A surface that mixes hydrophobic strands with loops rich in small and polar residues poses a double problem: a binder must cover the nonpolar side chains while replacing the hydrogen bonds that polar groups lose when water is displaced. The site studied here, on serine acetyltransferase from Eubacteriales (possibly a single domain of it), was such a surface, with a run of basic residues at one edge. The binder was a nanobody. Every structure and binding effect described here was predicted by computation, and none was measured.

Target sequence: MNLYKAGKNLSVYQGVTIGNKGNGSRSEITPTIGDNVSICANATVIGGIKIGNNVVIGAGSVVTKDVPDNCVAYGNPAVLKKR

Starting nanobody: QVQLQESGGGLVQAGGSLRLSCAASGSTSDILQMGWYRQAPGKLRELVAAILENGGTIYADSVKGRFTISRDNAKNTVYLQMNSLKAEDTAVYYCNALSLDGDRPGLYWGQGTQVTVSS

Numbering runs sequentially along each chain, without an antibody scheme. Each variant was made from and compared with the baseline, the best design up to that point.

## Variant 1: position 53

With isoleucine in place of Glu53 in CDR2, the modelled interaction got weaker. Glutamate had hydrogen-bonded to target Tyr74, packed against it and formed a salt bridge with target Lys81. Isoleucine kept only the packing. The lost polar pairing probably outweighed a new salt bridge between binder Asp30 and target Arg83.

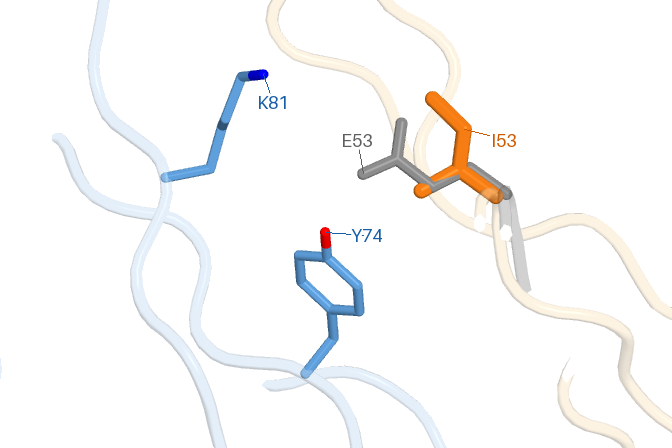
Isoleucine in place of Glu53 near Tyr74 and Lys81, with the old side chain gray, the new one orange and target residues blue. Dashes in these pictures mark polar contacts in a single prediction; the text counts only contacts that most of the models share.

## Variant 2: position 105

Leucine in place of Pro105 in CDR3 was predicted to destabilize the complex severely. Proline had nestled against target Asn54, Val56, Asn70, Cys71 and Val72, whereas the variant could not be placed reliably. Proline's compact ring restrains the backbone, so it may have both fitted this patch and shaped the loop.

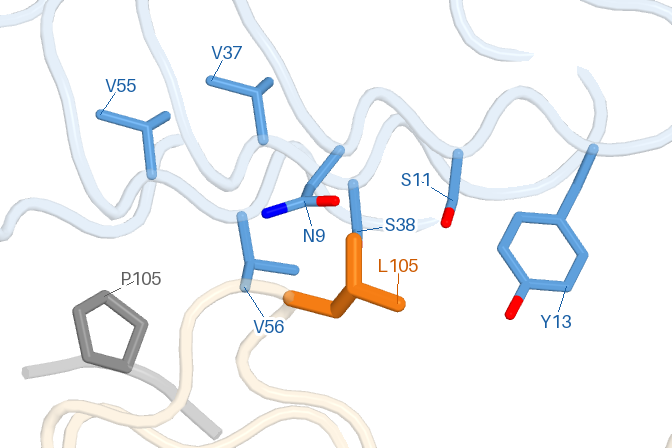
Leucine in place of Pro105, laid onto the earlier pose near target Tyr13, Ser38 and Val56.

## Variant 3: position 53

Aspartate in place of Glu53 was predicted to bind better and became the baseline. The shorter acid kept the hydrogen bond and packing with target Tyr74 but gave up the Lys81 salt bridge. Set beside isoleucine, this suggested that the hydrogen bond mattered more than the ion pair. Aspartate may also have sacrificed less flexibility on binding.

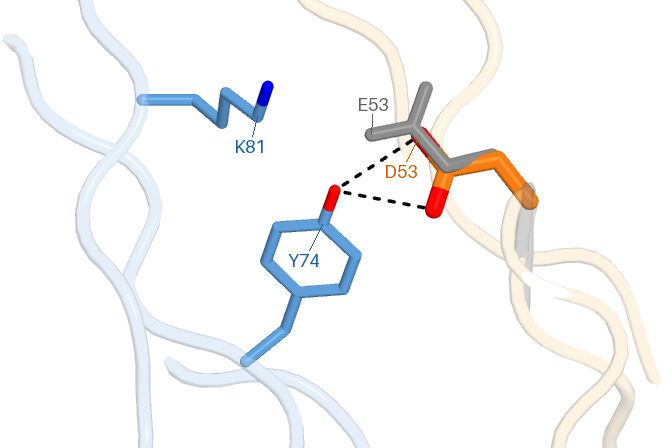
Aspartate in place of Glu53, with target Tyr74 and Lys81.

## Variant 4: position 33

Predicted binding improved with glutamate in place of Gln33 in CDR1, and the replacement was carried forward. Both residues lay against target Gly58 and hydrogen-bonded to the backbone of Ala59, though glutamate no longer packed on Ala59. A carboxylate is a good acceptor for a backbone NH, but the contacts alone did not explain the gain.

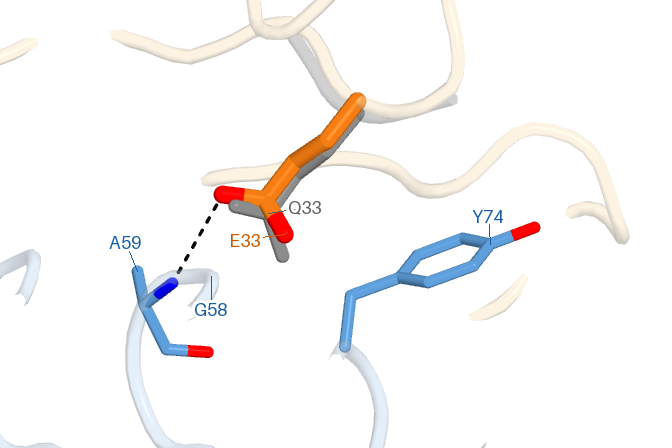
Glutamate in place of Gln33, with target Gly58, Ala59 and Tyr74.

## Variant 5: position 33

Isoleucine in place of Glu33 reduced predicted binding. It touched target Gly58 and Tyr74 but could not hydrogen-bond to Ala59, and binder Tyr37 lost its bond to the backbone of target Ala41. Nonpolar contact seemed a poor substitute for pairing with exposed backbone.

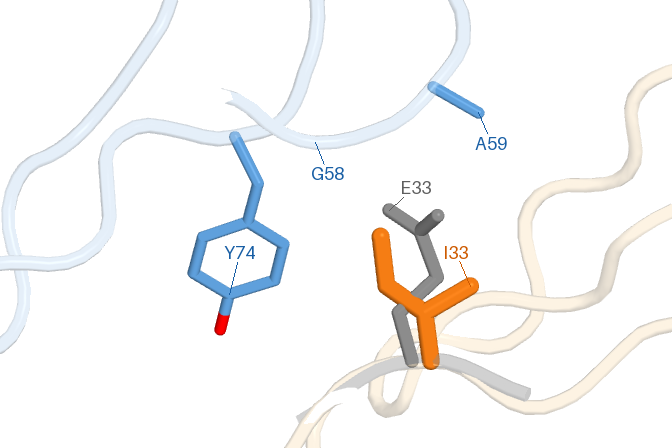
Isoleucine in place of Glu33, with target Gly58, Ala59 and Tyr74.

## Variant 6: positions 103 and 104

Serine in place of Asp103 and leucine in place of Arg104, both in CDR3, left predicted binding essentially unchanged. Serine grazed target Asn70 as aspartate had, while leucine kept arginine's contact with target Asn54 and added Asn70. The baseline stood.

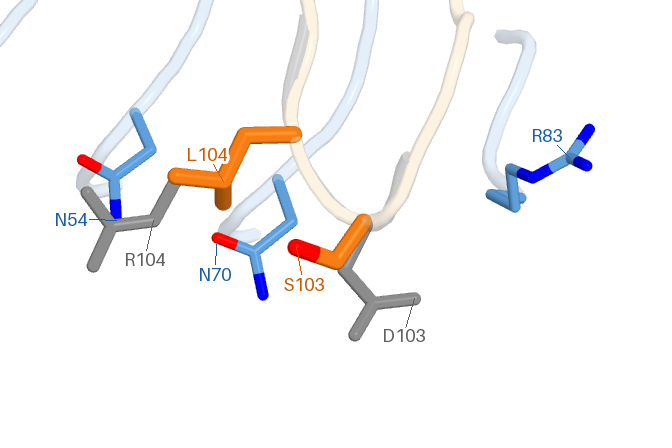
Serine in place of Asp103 and leucine in place of Arg104, with target Asn54, Asn70 and Arg83.

## Variant 7: positions 30 and 52

With leucine in place of Asp30 in CDR1 and phenylalanine in place of Leu52 in CDR2, the modelled interaction stayed about as strong. The baseline's salt bridge from Asp30 to target Arg83 gave way to a glancing touch, and position 52 shifted from target Tyr74 to Gly75. Either both changes mattered little or they offset each other, and neither was kept.

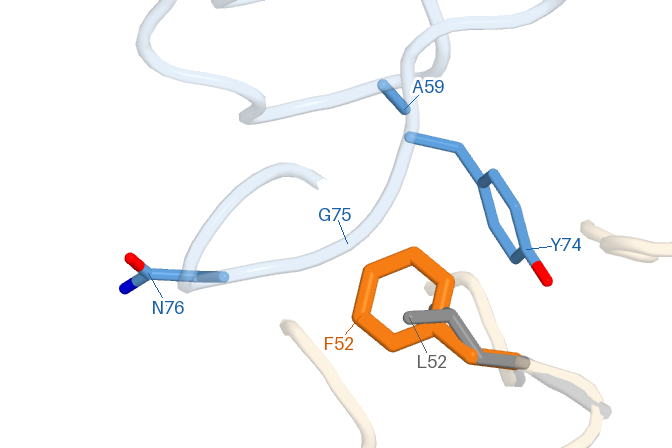
Phenylalanine in place of Leu52, with target Ala59, Tyr74 and Gly75.

## Variant 8: position 104

On its own, leucine in place of Arg104 made no appreciable difference to predicted binding. It again reached target Asn70 as well as Asn54. Laying hydrocarbon against these polar amides apparently earned little, and arginine stayed.

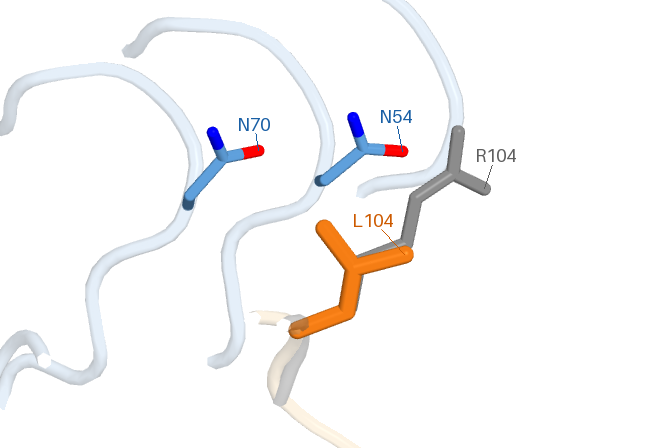
Leucine in place of Arg104, with target Asn54 and Asn70.

## Variant 9: position 54

Serine in place of the binder's Asn54 in CDR2 was predicted to bind about equally well and was not retained. Neither side chain made lasting contact with the target, which probably accounted for the indifference.

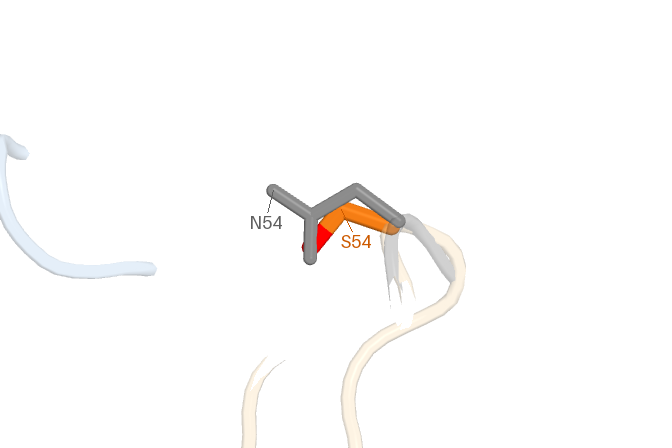
Serine in place of binder Asn54, with no target residue close enough to be drawn.

## Variant 10: positions 30 and 103

Glutamate in place of Asp30, together with leucine in place of Asp103, left the modelled interaction much as it was. Despite keeping the charge, glutamate lost the salt bridge to target Arg83, and leucine only brushed target Asn70 and Arg83. The bridge again looked dispensable, and the baseline remained.

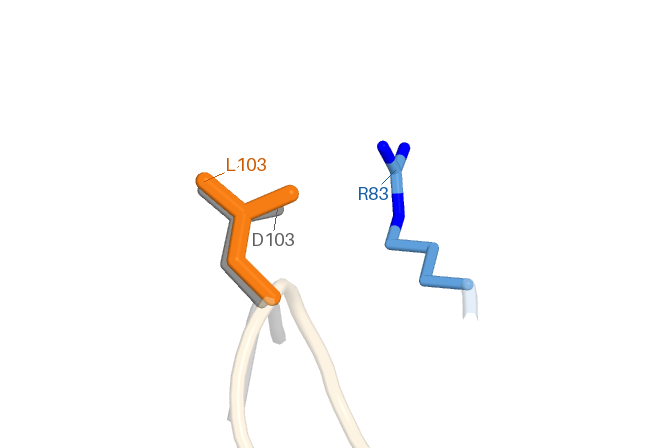
Leucine in place of Asp103, with target Arg83.

## Variant 11: position 103

Predicted binding was also about the same with serine in place of Asp103 alone, so aspartate stayed. Both residues merely skimmed target Asn70, suggesting a position too peripheral for its charge to count.

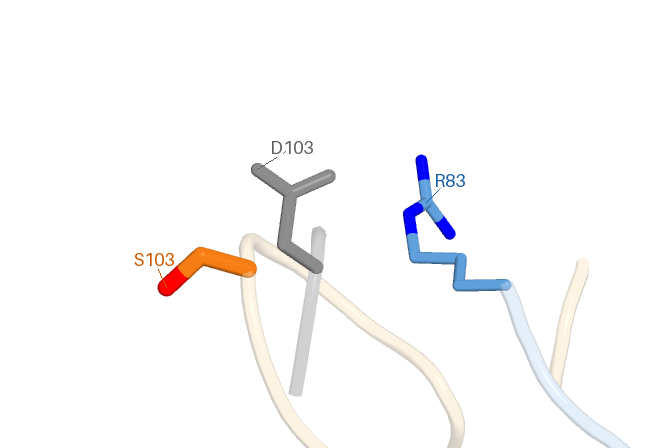
Serine in place of Asp103, with target Arg83.

## Variant 12: position 105

Tyrosine in place of Pro105 was predicted to bind worse. Proline's close fit around target Val56 gave way to faint contacts with Ser11, Ser38 and Val56, and binder Tyr37 lost its hydrogen bond to target Ala41. The aromatic ring apparently could not reproduce proline's fit, and the binder settled differently.

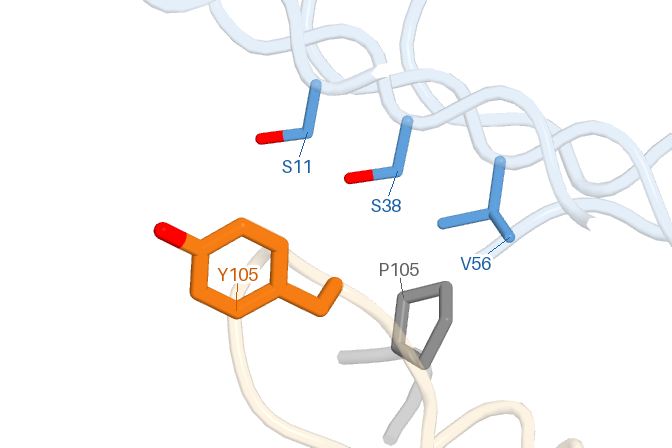
Tyrosine in place of Pro105 near target Ser11, Ser38 and Val56, with the old binder laid onto the new pose.

## Variant 13: position 102

The modelled interaction got much weaker with tyrosine in place of Gly102 in CDR3. Glycine's backbone had hydrogen-bonded to target Arg83, which tyrosine scarcely reached. Binder Leu100 and Arg104 also lost contact with target Lys82 and Asn54, respectively. The loop may have needed glycine's small size or backbone freedom.

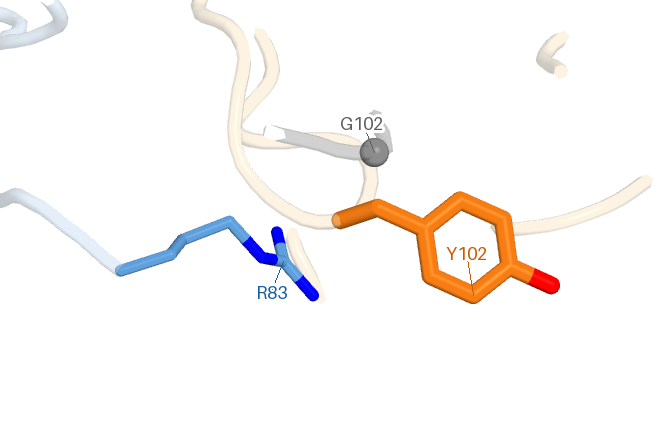
Tyrosine in place of Gly102, with target Arg83.

## Variant 14: positions 52 and 98

Methionine in place of Leu52 and arginine in place of Leu98, in CDR3, were together predicted to destabilize the complex greatly. The leucines had rested on target Tyr74 and on Val56 and Val72, respectively, and no dependable binding mode emerged without them. Burying a charge against valines was a plausible cause, although neither replacement was tested alone.

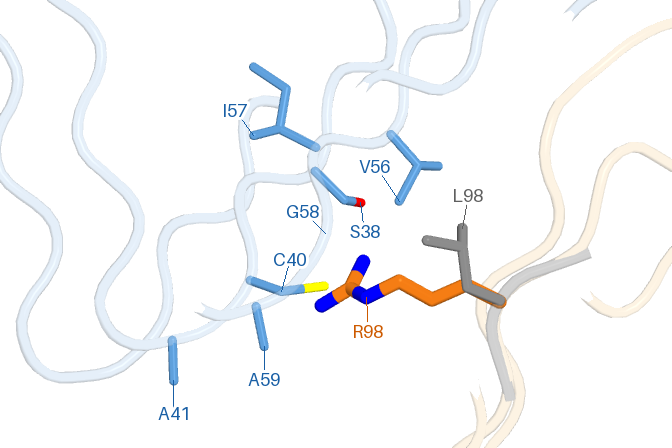
Arginine in place of Leu98, laid onto the earlier pose near target Cys40, Val56 and Ala59.

## Variant 15: positions 52 and 100

With isoleucine in place of Leu52 and histidine in place of Leu100 in CDR3, the modelled interaction got stronger, and both entered the baseline. Isoleucine stayed on target Tyr74. Histidine preserved leucine's packing on target Val72, Lys81 and Lys82, added Cys71, and hydrogen-bonded to the backbones of Asn70 and Lys82.

The bonds from binder Asp30, Gly102 and position 100 to target Arg83 disappeared, as did binder Leu98's contact with target Val72. An imidazole can both pack and pair with backbone, which may have compensated, but the gain could be credited only to the two replacements together.

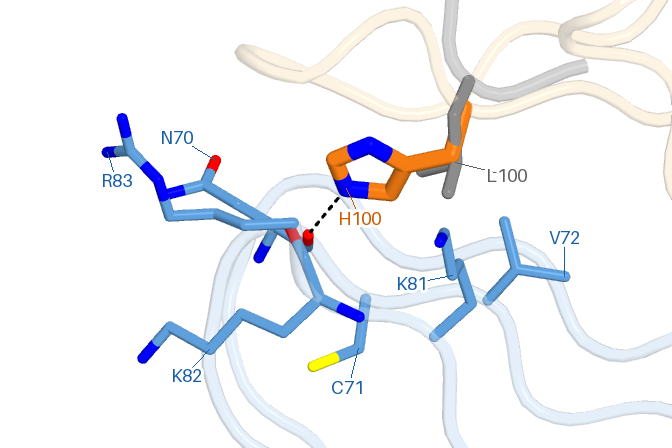
Histidine in place of Leu100, with target Asn70, Cys71, Val72, Lys81 and Lys82.

## Variant 16: position 105

Serine in place of Pro105 sharply reduced predicted binding. Proline's packing on target Asn54, Val56, Asn70 and Cys71 was exchanged for slight contact with Ser38, Val56 and Arg83, and binder His100 lost its hold on target Asn70 and Cys71. Since a small residue fared badly as larger ones had, proline's shape and rigidity seemed to matter beyond size alone.

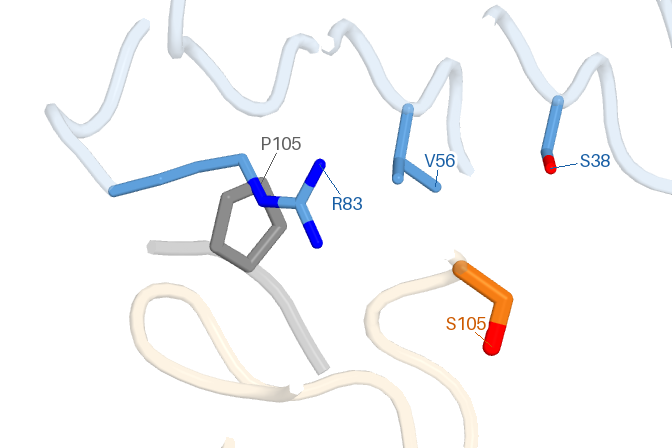
Serine in place of Pro105 near target Ser38, Val56 and Arg83, with the old binder laid onto the new pose.

## The design and the site

The best design, variant 15, carried Glu33, Ile52, Asp53 and His100. It was predicted to bind far better than the starting nanobody, with a confidently modelled interface.

Final nanobody: QVQLQESGGGLVQAGGSLRLSCAASGSTSDILEMGWYRQAPGKLRELVAAIIDNGGTIYADSVKGRFTISRDNAKNTVYLQMNSLKAEDTAVYYCNALSHDGDRPGLYWGQGTQVTVSS

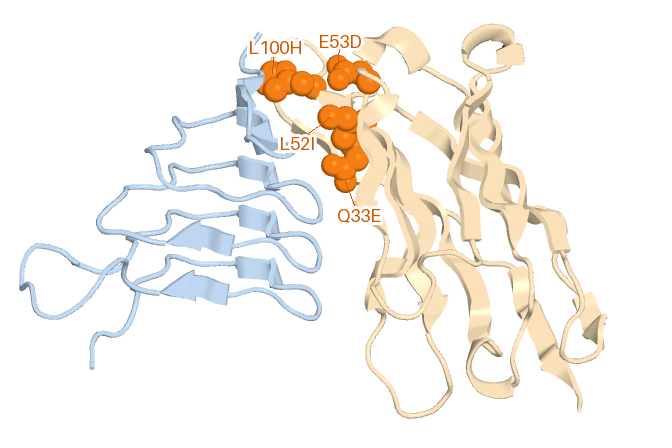
The final complex, with the target pale blue, the binder pale orange and side chains that differ from the start as orange spheres.

The predictions favored acids able to hydrogen-bond at two binder positions: Glu33 to the backbone of target Ala59, and the short Asp53 to target Tyr74. They favored nonpolar cover from Leu98 on target Val56 and Ile52 on target Tyr74, and, alongside Ile52, a His100 that both packed and bonded to backbone. In CDR3 they preferred proline at 105 and glycine at 102. Binder Leu32, Tyr37, Glu46, Leu47, Ile58, Leu107 and Trp109 completed the interface but were never varied.

Binder positions 30, 54, 103 and 104 tolerated the replacements tried, and salt bridges to the target's basic edge appeared optional. The predictions argued against trading the hydrogen bonds at 33 or 53 for hydrocarbon, adding bulk at 102, replacing Pro105 and, less certainly, putting a charge at 98.